The target is YbgC, an acyl-CoA thioesterase from Gammaproteobacteria. The site addressed here comprises an exposed β-strand, a neighboring helix and the loops around them.

Target sequence: MPESLAEFRLPIRVYVEDTDAGGIVFYANYLKYMERARTELMRSLGFDKPALFDDMQFVVSQVSLKYHSPAILDDQISVTAVLSKASRVTFEMTQHVFRGDELLVEGWVKVACINSTSKRPQGMPKPMFNALTENFNQQA

The starting design is a minibinder of 78 residues, with two helices and one strand.

Starting sequence: HDDEEDEEDEELLAALAAALKMVKQLAKQLKKAKGKGPIEITFDFSDFLGKKSDPSIYKIIQLIFELLNKVEFELLFH

Predicted complex (target, then binder):
């Protein structure tokens, strides 16, 4: 049973548009699911997309995925987002995809905070950084 | 080389070469696994970040995942 106390989860239904002809989810779509989970985590902390991107942008700089079993058409899956490391200019998250208690995909992402125009590193606003780090307590 | 098209072509070729390296690494990993246990895939996009947000970078990522789906399906789910 996964630890529930600090773990954000996003429920997703797998639709036909997410799958290949064999009814399994395209591997790239797990990245989209994980991105939605990160977006909804930030929204839950009070930072919707317009407030989040004044002149800052989050971009994925590294991602590692470990595929155990595929999600299939009409599955109800849940996608987690758990902070594992943060600085003002980057953060790392562990993200898992579950079907019930079955782990389907393990993920790790490193996200860089950059200026939307110059594309150079830019620190996230202090309230955002504090909200992100306080909610997770940065526990491994 | 005195026009912008040549510079843009060189950047595209470098991006394609990097994508090819990723595909080759993944193919080796898939052959090594031979359907045993989970497949671990790692991408590093750092060399592409900070550029003009070229849509071709995302198309290359999509292509890599499309290739992975085809190879992974053959090895992992047969």
């Amino acid at each position: 049973m996964p630890e529930s106390l600090a773990e954000f989860r996003l429920p997703i239904r797998v639709y036909v548009e997410d799958t290949d002809a064999g009814g399994i989810v395209f591997y790239a779509n797990y990245l989209k699911y994980m991105e939605r989970a990160r977006t909804e985590l930030m929204r839950s902390l009070g930072f919707d997309k317009p407030a989040l991107f004044d002149d800052m942008q989050f971009v994925v700089s590294q991602v590692s995925l470990k595929y155990h079993s595929p999600a299939i058409l009409d599955d109800q899956i849940s996608v987690t987002a758990v902070l594992s490391k943060a600085s003002r200019v980057t953060f790392e998250m562990t993200q898992h995809v579950f079907r019930g208690d079955e782990l389907l995909v393990e993920g790790w992402v490193k996200v860089a905070c950059i200026n939307s125009t110059s594309k150079r590193p830019q620190g996230m606003p202090k309230p955002m950084f504090n909200a992100l780090t306080e909610n997770f307590n940065q526990q491994a | 080389h005195d026009d912008e098209e040549d510079e843009e072509d060189e950047e595209l070729l470098a991006a394609l070469a990097a994508a090819l390296k990723m595909v080759k690494q993944l193919a080796k990993q898939l052959k090594k696994a031979k359907g045993k246990g989970p497949i671990e895939i790692t991408f590093d996009f750092s060399d592409f970040l900070g550029k003009k947000s070229d849509p071709s970078i995302y198309k290359i990522i999509q292509l890599i995942f499309e290739l992975l789906n085809k190879v992974e399906f053959e090895l992992l789910f047969h």

The structures described are modeled complexes, and every binding outcome is a prediction drawn from them, not a measurement. At the outset, binder residues 39 to 45 pair through their backbone with target Tyr67, Leu65, Val63 and Ser61, while the binder's second helix rests on target Phe26, Tyr27, Ala28 and Leu31. Each candidate is made from, and compared with, the best design so far, called the reference. All substitutions are in the binder.

## Candidate 1

With I41L and F77Y, the predicted hold on the target is essentially unchanged. In the strand, Leu41 keeps the backbone hydrogen bond to target Leu65 but loses the packing of isoleucine against target Tyr67. Near the end of the second helix, Tyr77 reaches target Ile24, where phenylalanine has no stable contact. Loss and gain may offset each other, and the starting design remains the reference.

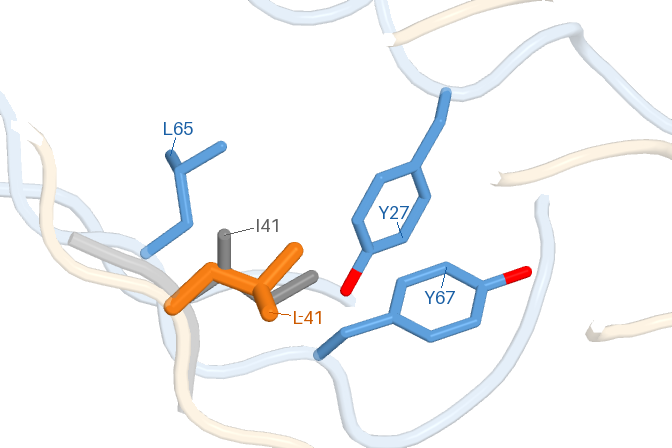
I41L near target Tyr27, Leu65 and Tyr67, with the old side chain gray, the new one orange and target residues blue. In every panel, a dashed line is a polar contact in that particular model; the description keeps to bonds found in a majority of the models.

## Candidate 2

L76K with F77N gives no appreciable change in predicted binding. Lys76 trades a grazing contact with target Tyr27 for a salt bridge to target Asp20, while position 77 stays unengaged. Exposed ion pairs often yield little because both charges must shed water, which may apply here. Neither substitution is kept.

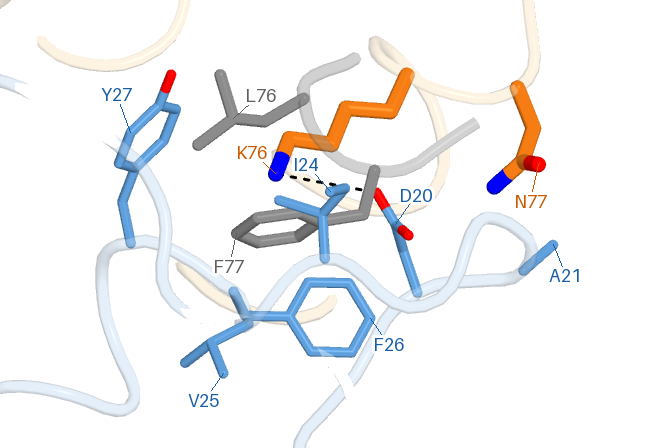
L76K and F77N near target Asp20 and Tyr27, with the old binder laid onto the new pose.

## Candidate 3

K52L and D54G together improve predicted binding. Loop position 52 makes no lasting target contact before or after. Gly54, at the start of the second helix, brushes target Gln57 and Val59, which aspartate does not. Removing a charged side chain may allow a closer approach, but such faint contacts hardly explain the gain. This candidate becomes the reference.

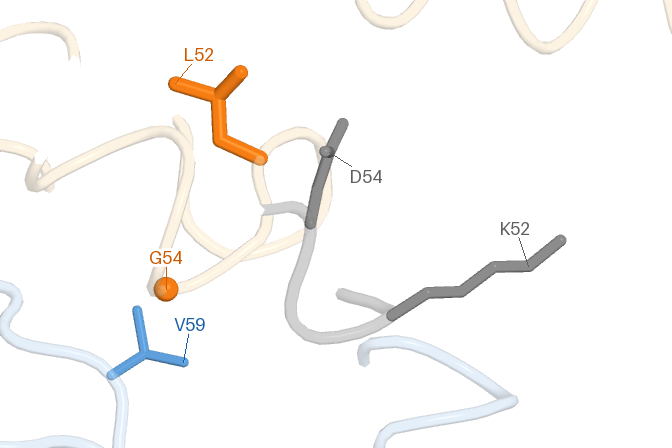
D54G and K52L near target Val59, with the old binder laid onto the new pose.

## Candidate 4

The computed effect of I39V and S53T on binding is favorable. Yet Val39 gives up both the backbone hydrogen bond and the packing with target Tyr67, only skimming target Leu65 and Lys66, and loop position 53 remains unengaged.

Elsewhere, binder Glu40, Tyr58 and Leu76 gain packing on target Ser64, Leu31 and Tyr27, respectively, while contacts with target Lys66 and Phe26 lapse. Any benefit therefore seems indirect. Both substitutions are carried forward.

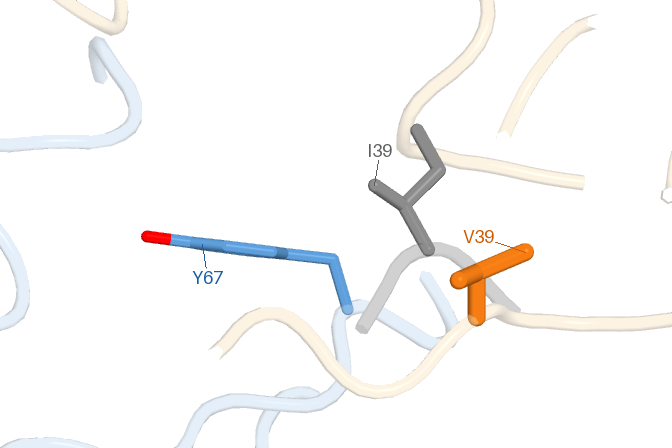
I39V beside target Tyr67.

## Candidate 5

In the model, F43I, I61E and F65Y move binding upward, and the pose shifts. Ile43 preserves the backbone bond and packing of phenylalanine with target Val63. In the second helix, position 61 leaves target Leu31 and, as glutamate, packs on target Val60 and hydrogen-bonds to its backbone. Tyr65 lies on target Ala28 and Leu31, whereas phenylalanine touches target Phe26, Tyr27, Ala28 and Tyr67.

A carboxylate can accept a bond from an exposed backbone amide, so Glu61 plausibly anchors the helix, although its contribution is not isolated. Binder Val39 also recovers the bond to target Tyr67, and binder Glu11 pairs with target Lys119, while hydrogen bonds to target Ser64 and Gln62 are lost. This is the new reference.

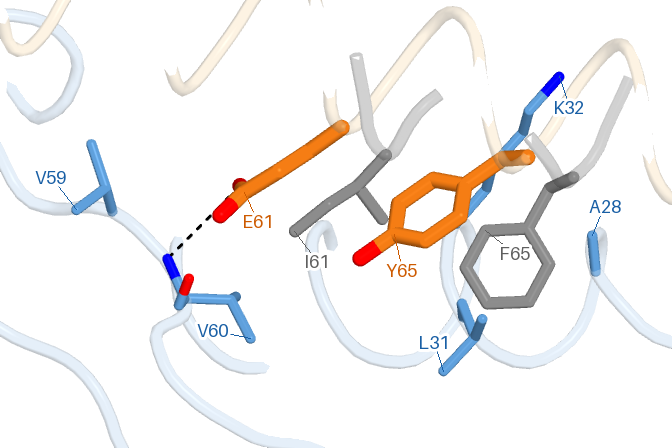
F65Y and I61E near target Ala28, Leu31 and Val60, with the old binder laid onto the new pose.

## Candidate 6

With L52Q, E61L and Y65L in place, the binder is predicted to fall far below the reference. No reliable pose emerges, so only the former contacts can be read. Leucine cannot reproduce the side-chain bond from Glu61 to target Val60, and at position 65 it replaces the ring covering target Ala28 and Leu31. These seem likelier causes than losing Leu52, which only grazes target Lys119. The reference stands.

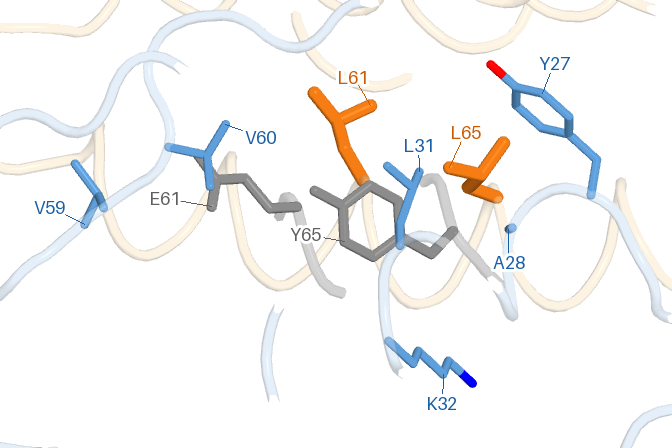
Y65L and E61L near target Ala28, Leu31 and Val60, with the variant laid onto the earlier pose.

## Candidate 7

With P38V, I57H, I64V and E72A, the modeled hold tightens. Val38, just before the strand, packs on target Lys66 and His68 as proline does. In the second helix, His57 keeps the contact of isoleucine with target Val59 and adds a hydrogen bond to the backbone of target Val60, which suits a ring that can both pack and bond. Position 64 stays clear of the target. Ala72 still touches target Tyr27 but loses the bond to its backbone and the contact with target Phe26.

Binder Gly54 now bonds through its backbone to target Gln57 and Ser116, and binder Phe73 meets target Asp20, though binder Pro55 no longer packs on target Ser116. Better seating of the helix's first turn is a reasonable inference. All four substitutions enter the reference.

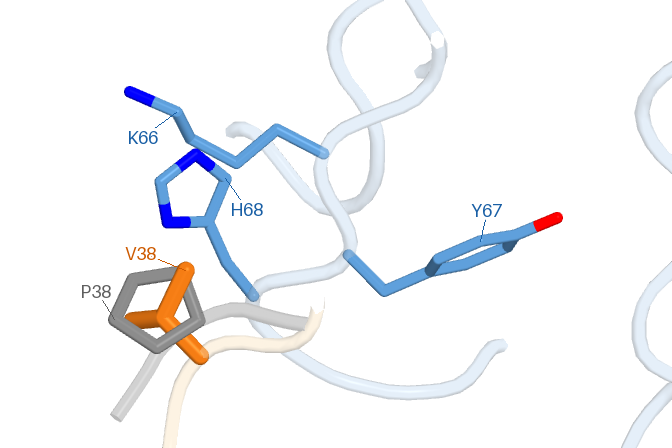
P38V beside target Lys66, Tyr67 and His68.

## Candidate 8

Y58R with F77A makes a predicted binder of much the same strength. Arg58 packs on target Val59 in place of the tyrosine's hydrogen bond and packing with target Glu35, and Ala77 loses contact with target Gly22. The Gly54 bonds and a salt bridge from binder Glu66 to target Lys32 also disappear. New packing of binder Thr53 on target Thr117 and Ser118 may compensate. The reference is retained.

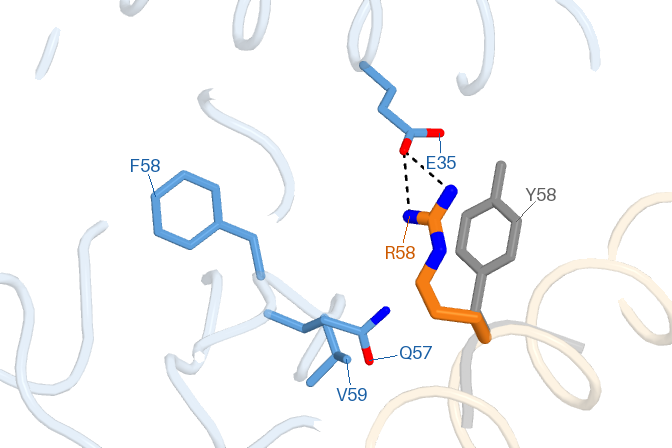
Y58R near target Glu35 and Val59.

## Candidate 9

T42S and L75F have no clear effect on predicted binding. Ser42 loses the threonine's hydrogen bond to target Ser64, while position 75 stays off the interface and binder His78 gains contact with target Gly22 and Ile24. That bond along the strand appears dispensable in this setting. Neither substitution is adopted.

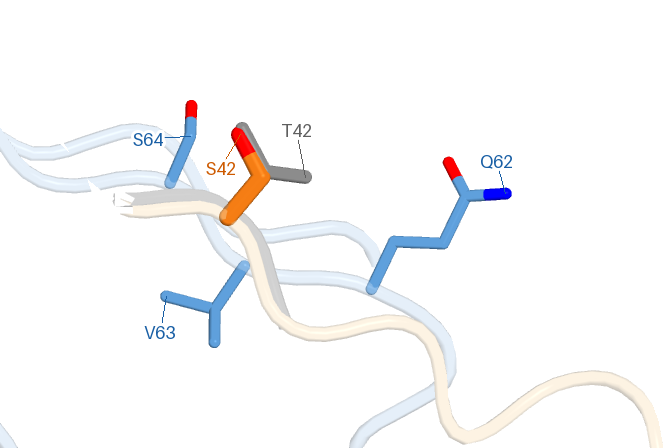
T42S beside target Gln62, Val63 and Ser64.

## Candidate 10

The computed effect of V39F and F77L is about neutral. Phe39 maintains the backbone bond and packing with target Tyr67 and extends to target Tyr27, but Leu77 loses target Gly22 and the Glu66 salt bridge lapses. The strand's end evidently has room for a ring, without net benefit here. The reference is unchanged.

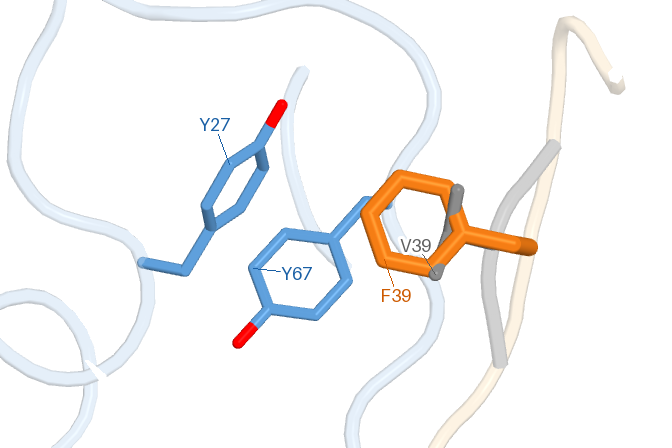
V39F near target Tyr27 and Tyr67.

## Candidate 11

After L49V, F73A and F77A, modeled binding moves neither up nor down. In the loop, Val49 keeps the contact with target Ala112 and adds target Ser61, while binder Glu40 pairs with target Lys66. The alanines give up packing on target Asp20, Ala21 and Gly22, suggesting that the two rings contribute little. The candidate is set aside.

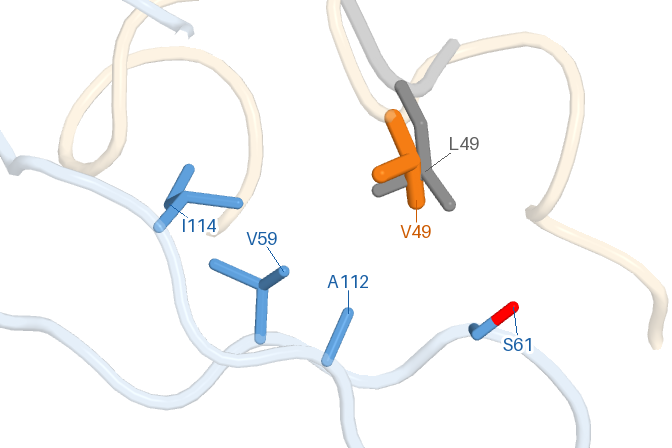
L49V near target Ser61 and Ala112.

## Candidate 12

With F73A and L75F, the binder is expected to match the reference, which stays. Ala73 merely grazes target Asp20, where phenylalanine packs on both it and Ala21, and position 75 again makes no stable contact. This supports a minor role for the ring at 73.

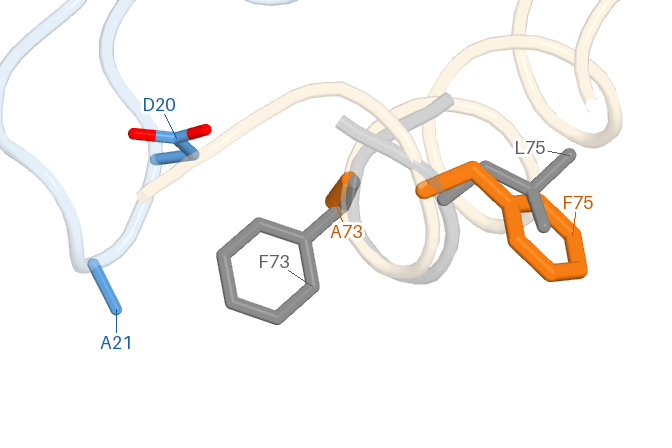
F73A and L75F, shown with target Asp20 and Ala21.

## Candidate 13

With T53S and E66A, the predicted hold stays about the same. Serine, like threonine, only skims the target loop around Ser116 and Lys119. Ala66 removes the salt bridge to target Lys32, while binder Glu8 forms one with target Lys119. Such surface pairs may be interchangeable or simply weak. Neither substitution is kept.

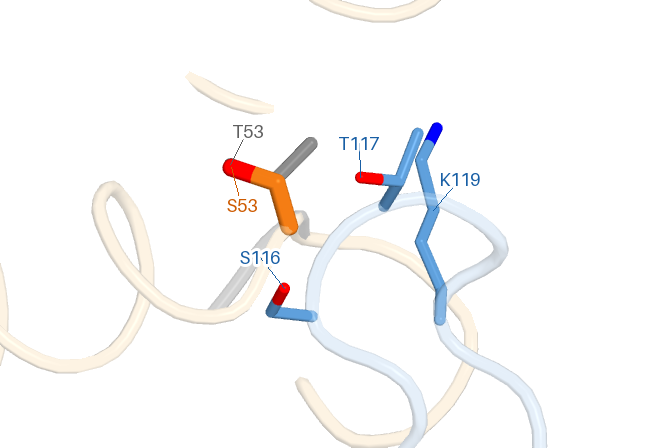
T53S near target Ser116, Thr117 and Lys119.

## Candidate 14

V23G, L49V and P55A bring no real change in computed binding. Position 23, in the first helix, is off the interface, Val49 again touches target Ser61 and Ala112, and Ala55 keeps only a faint contact with target Gln57. The backbone of binder Lys51 bonds to target Lys119, while the links to target Glu35 and Lys32 vanish, again suggesting that they are optional. The reference holds.

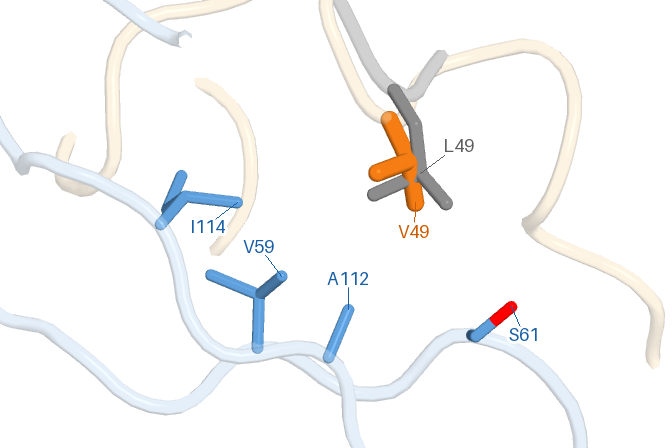
L49V near target Val59, Ser61, Ala112 and Ile114.

## Candidate 15

E61N and L68E greatly weaken predicted binding, leaving no trustworthy pose. Asparagine is shorter than glutamate and uncharged, and may fail to reach the backbone of target Val60. Glu68 puts a charge where leucine packs on target Tyr27 and Ala28, and burying it would be costly. Either could be responsible, and both are discarded.

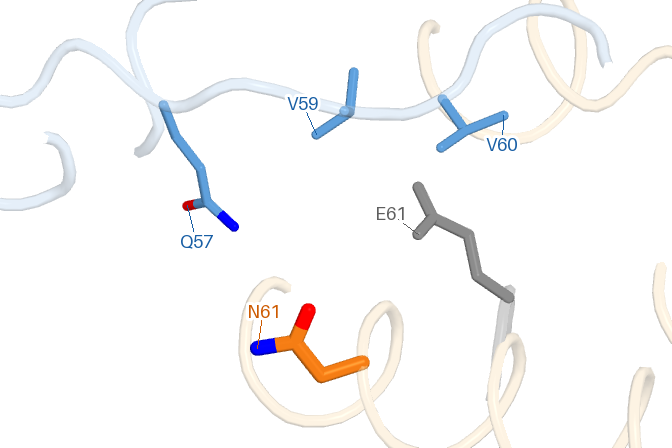
E61N near target Gln57, Val59 and Val60, with the variant laid onto the earlier pose.

## Candidate 16

The modeled effect of F45Y and F77Y is negligible. Tyr45 reproduces the packing on target Val60 and Ser61 and the backbone bond to the latter. Tyr77 keeps target Gly22 and adds packing and a hydrogen bond with target Asp20. Binder Tyr65 also reaches target Lys32, but the Glu66 salt bridge and a bond from binder Asn69 to target Asn29 are lost, perhaps canceling the gains. The reference is kept.

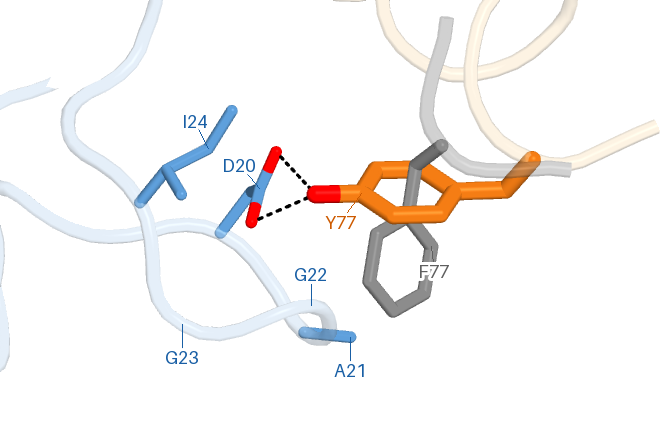
F77Y near target Asp20 and Gly22.

## Candidate 17

After I43V, L49E, H57S and E66D, predicted binding moves sharply downward, and no credible pose is found. Val43 offers less bulk to target Val63, Glu49 puts a charge where leucine meets target Ala112, and Ser57 lacks the ring that engages target Val59 and Val60. Asp66 shortens the partner of target Lys32, a less likely cause since alanine is tolerated there. The four effects cannot be separated, and none of the substitutions is kept.

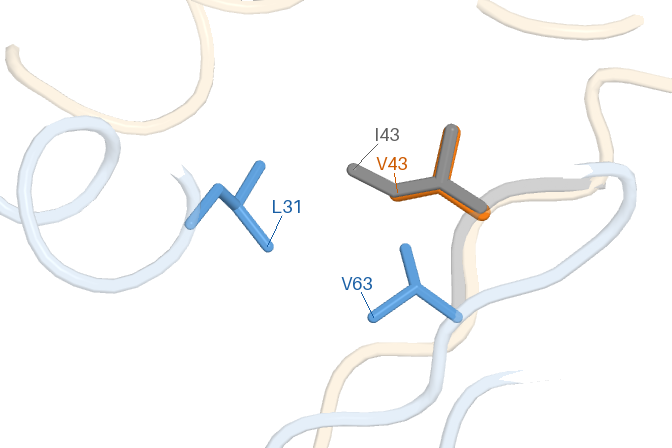
I43V near target Leu31 and Val63.

## What the target asks of a binder

The best design is candidate 7, with a confidently modeled interface and predicted binding far better than at the start. It carries P38V, I39V, F43I, K52L, S53T, D54G, I57H, I61E, I64V, F65Y and E72A.

Final sequence: HDDEEDEEDEELLAALAAALKMVKQLAKQLKKAKGKGVVEITIDFSDFLGKLTGPSHYKIEQLVYELLNKVAFELLFH

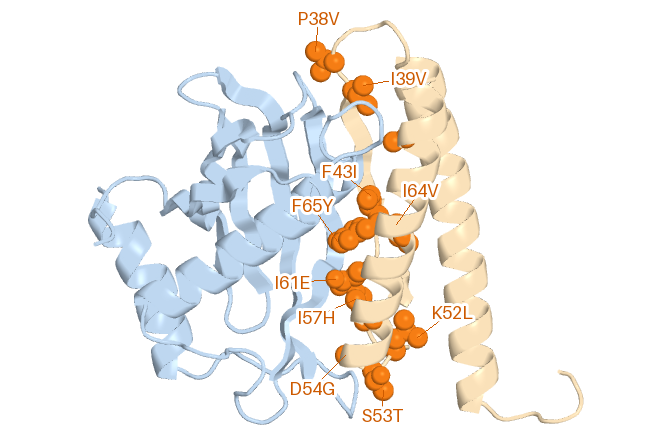
The final complex, with the target pale blue, the binder pale orange and side chains that differ from the start as orange spheres.

The predictions favor a binder strand that pairs with target Ser61 through Tyr67, with hydrophobic side chains at binder positions 39, 41 and 43, an aromatic ring at 45 and a nonpolar residue at 49. They also favor a helix that meets the target's exposed backbone: Gly54 near target Gln57 and Ser116, and His57 and Glu61 bonding to target Val60. Further along, binder Tyr65 and Leu68 cover the largely nonpolar patch of target Tyr27, Ala28 and Leu31, with binder Asn69 bonding to the adjacent backbone.

Surface salt bridges and changes at binder positions 73 to 77 make little predicted difference. The features to avoid are those of the designs that lose their pose, chiefly replacement of Glu61, smaller side chains at 43, 57 or 65, and acidic residues at 49 or 68. Because these occur only in combination, each is a suspected liability rather than an isolated cause.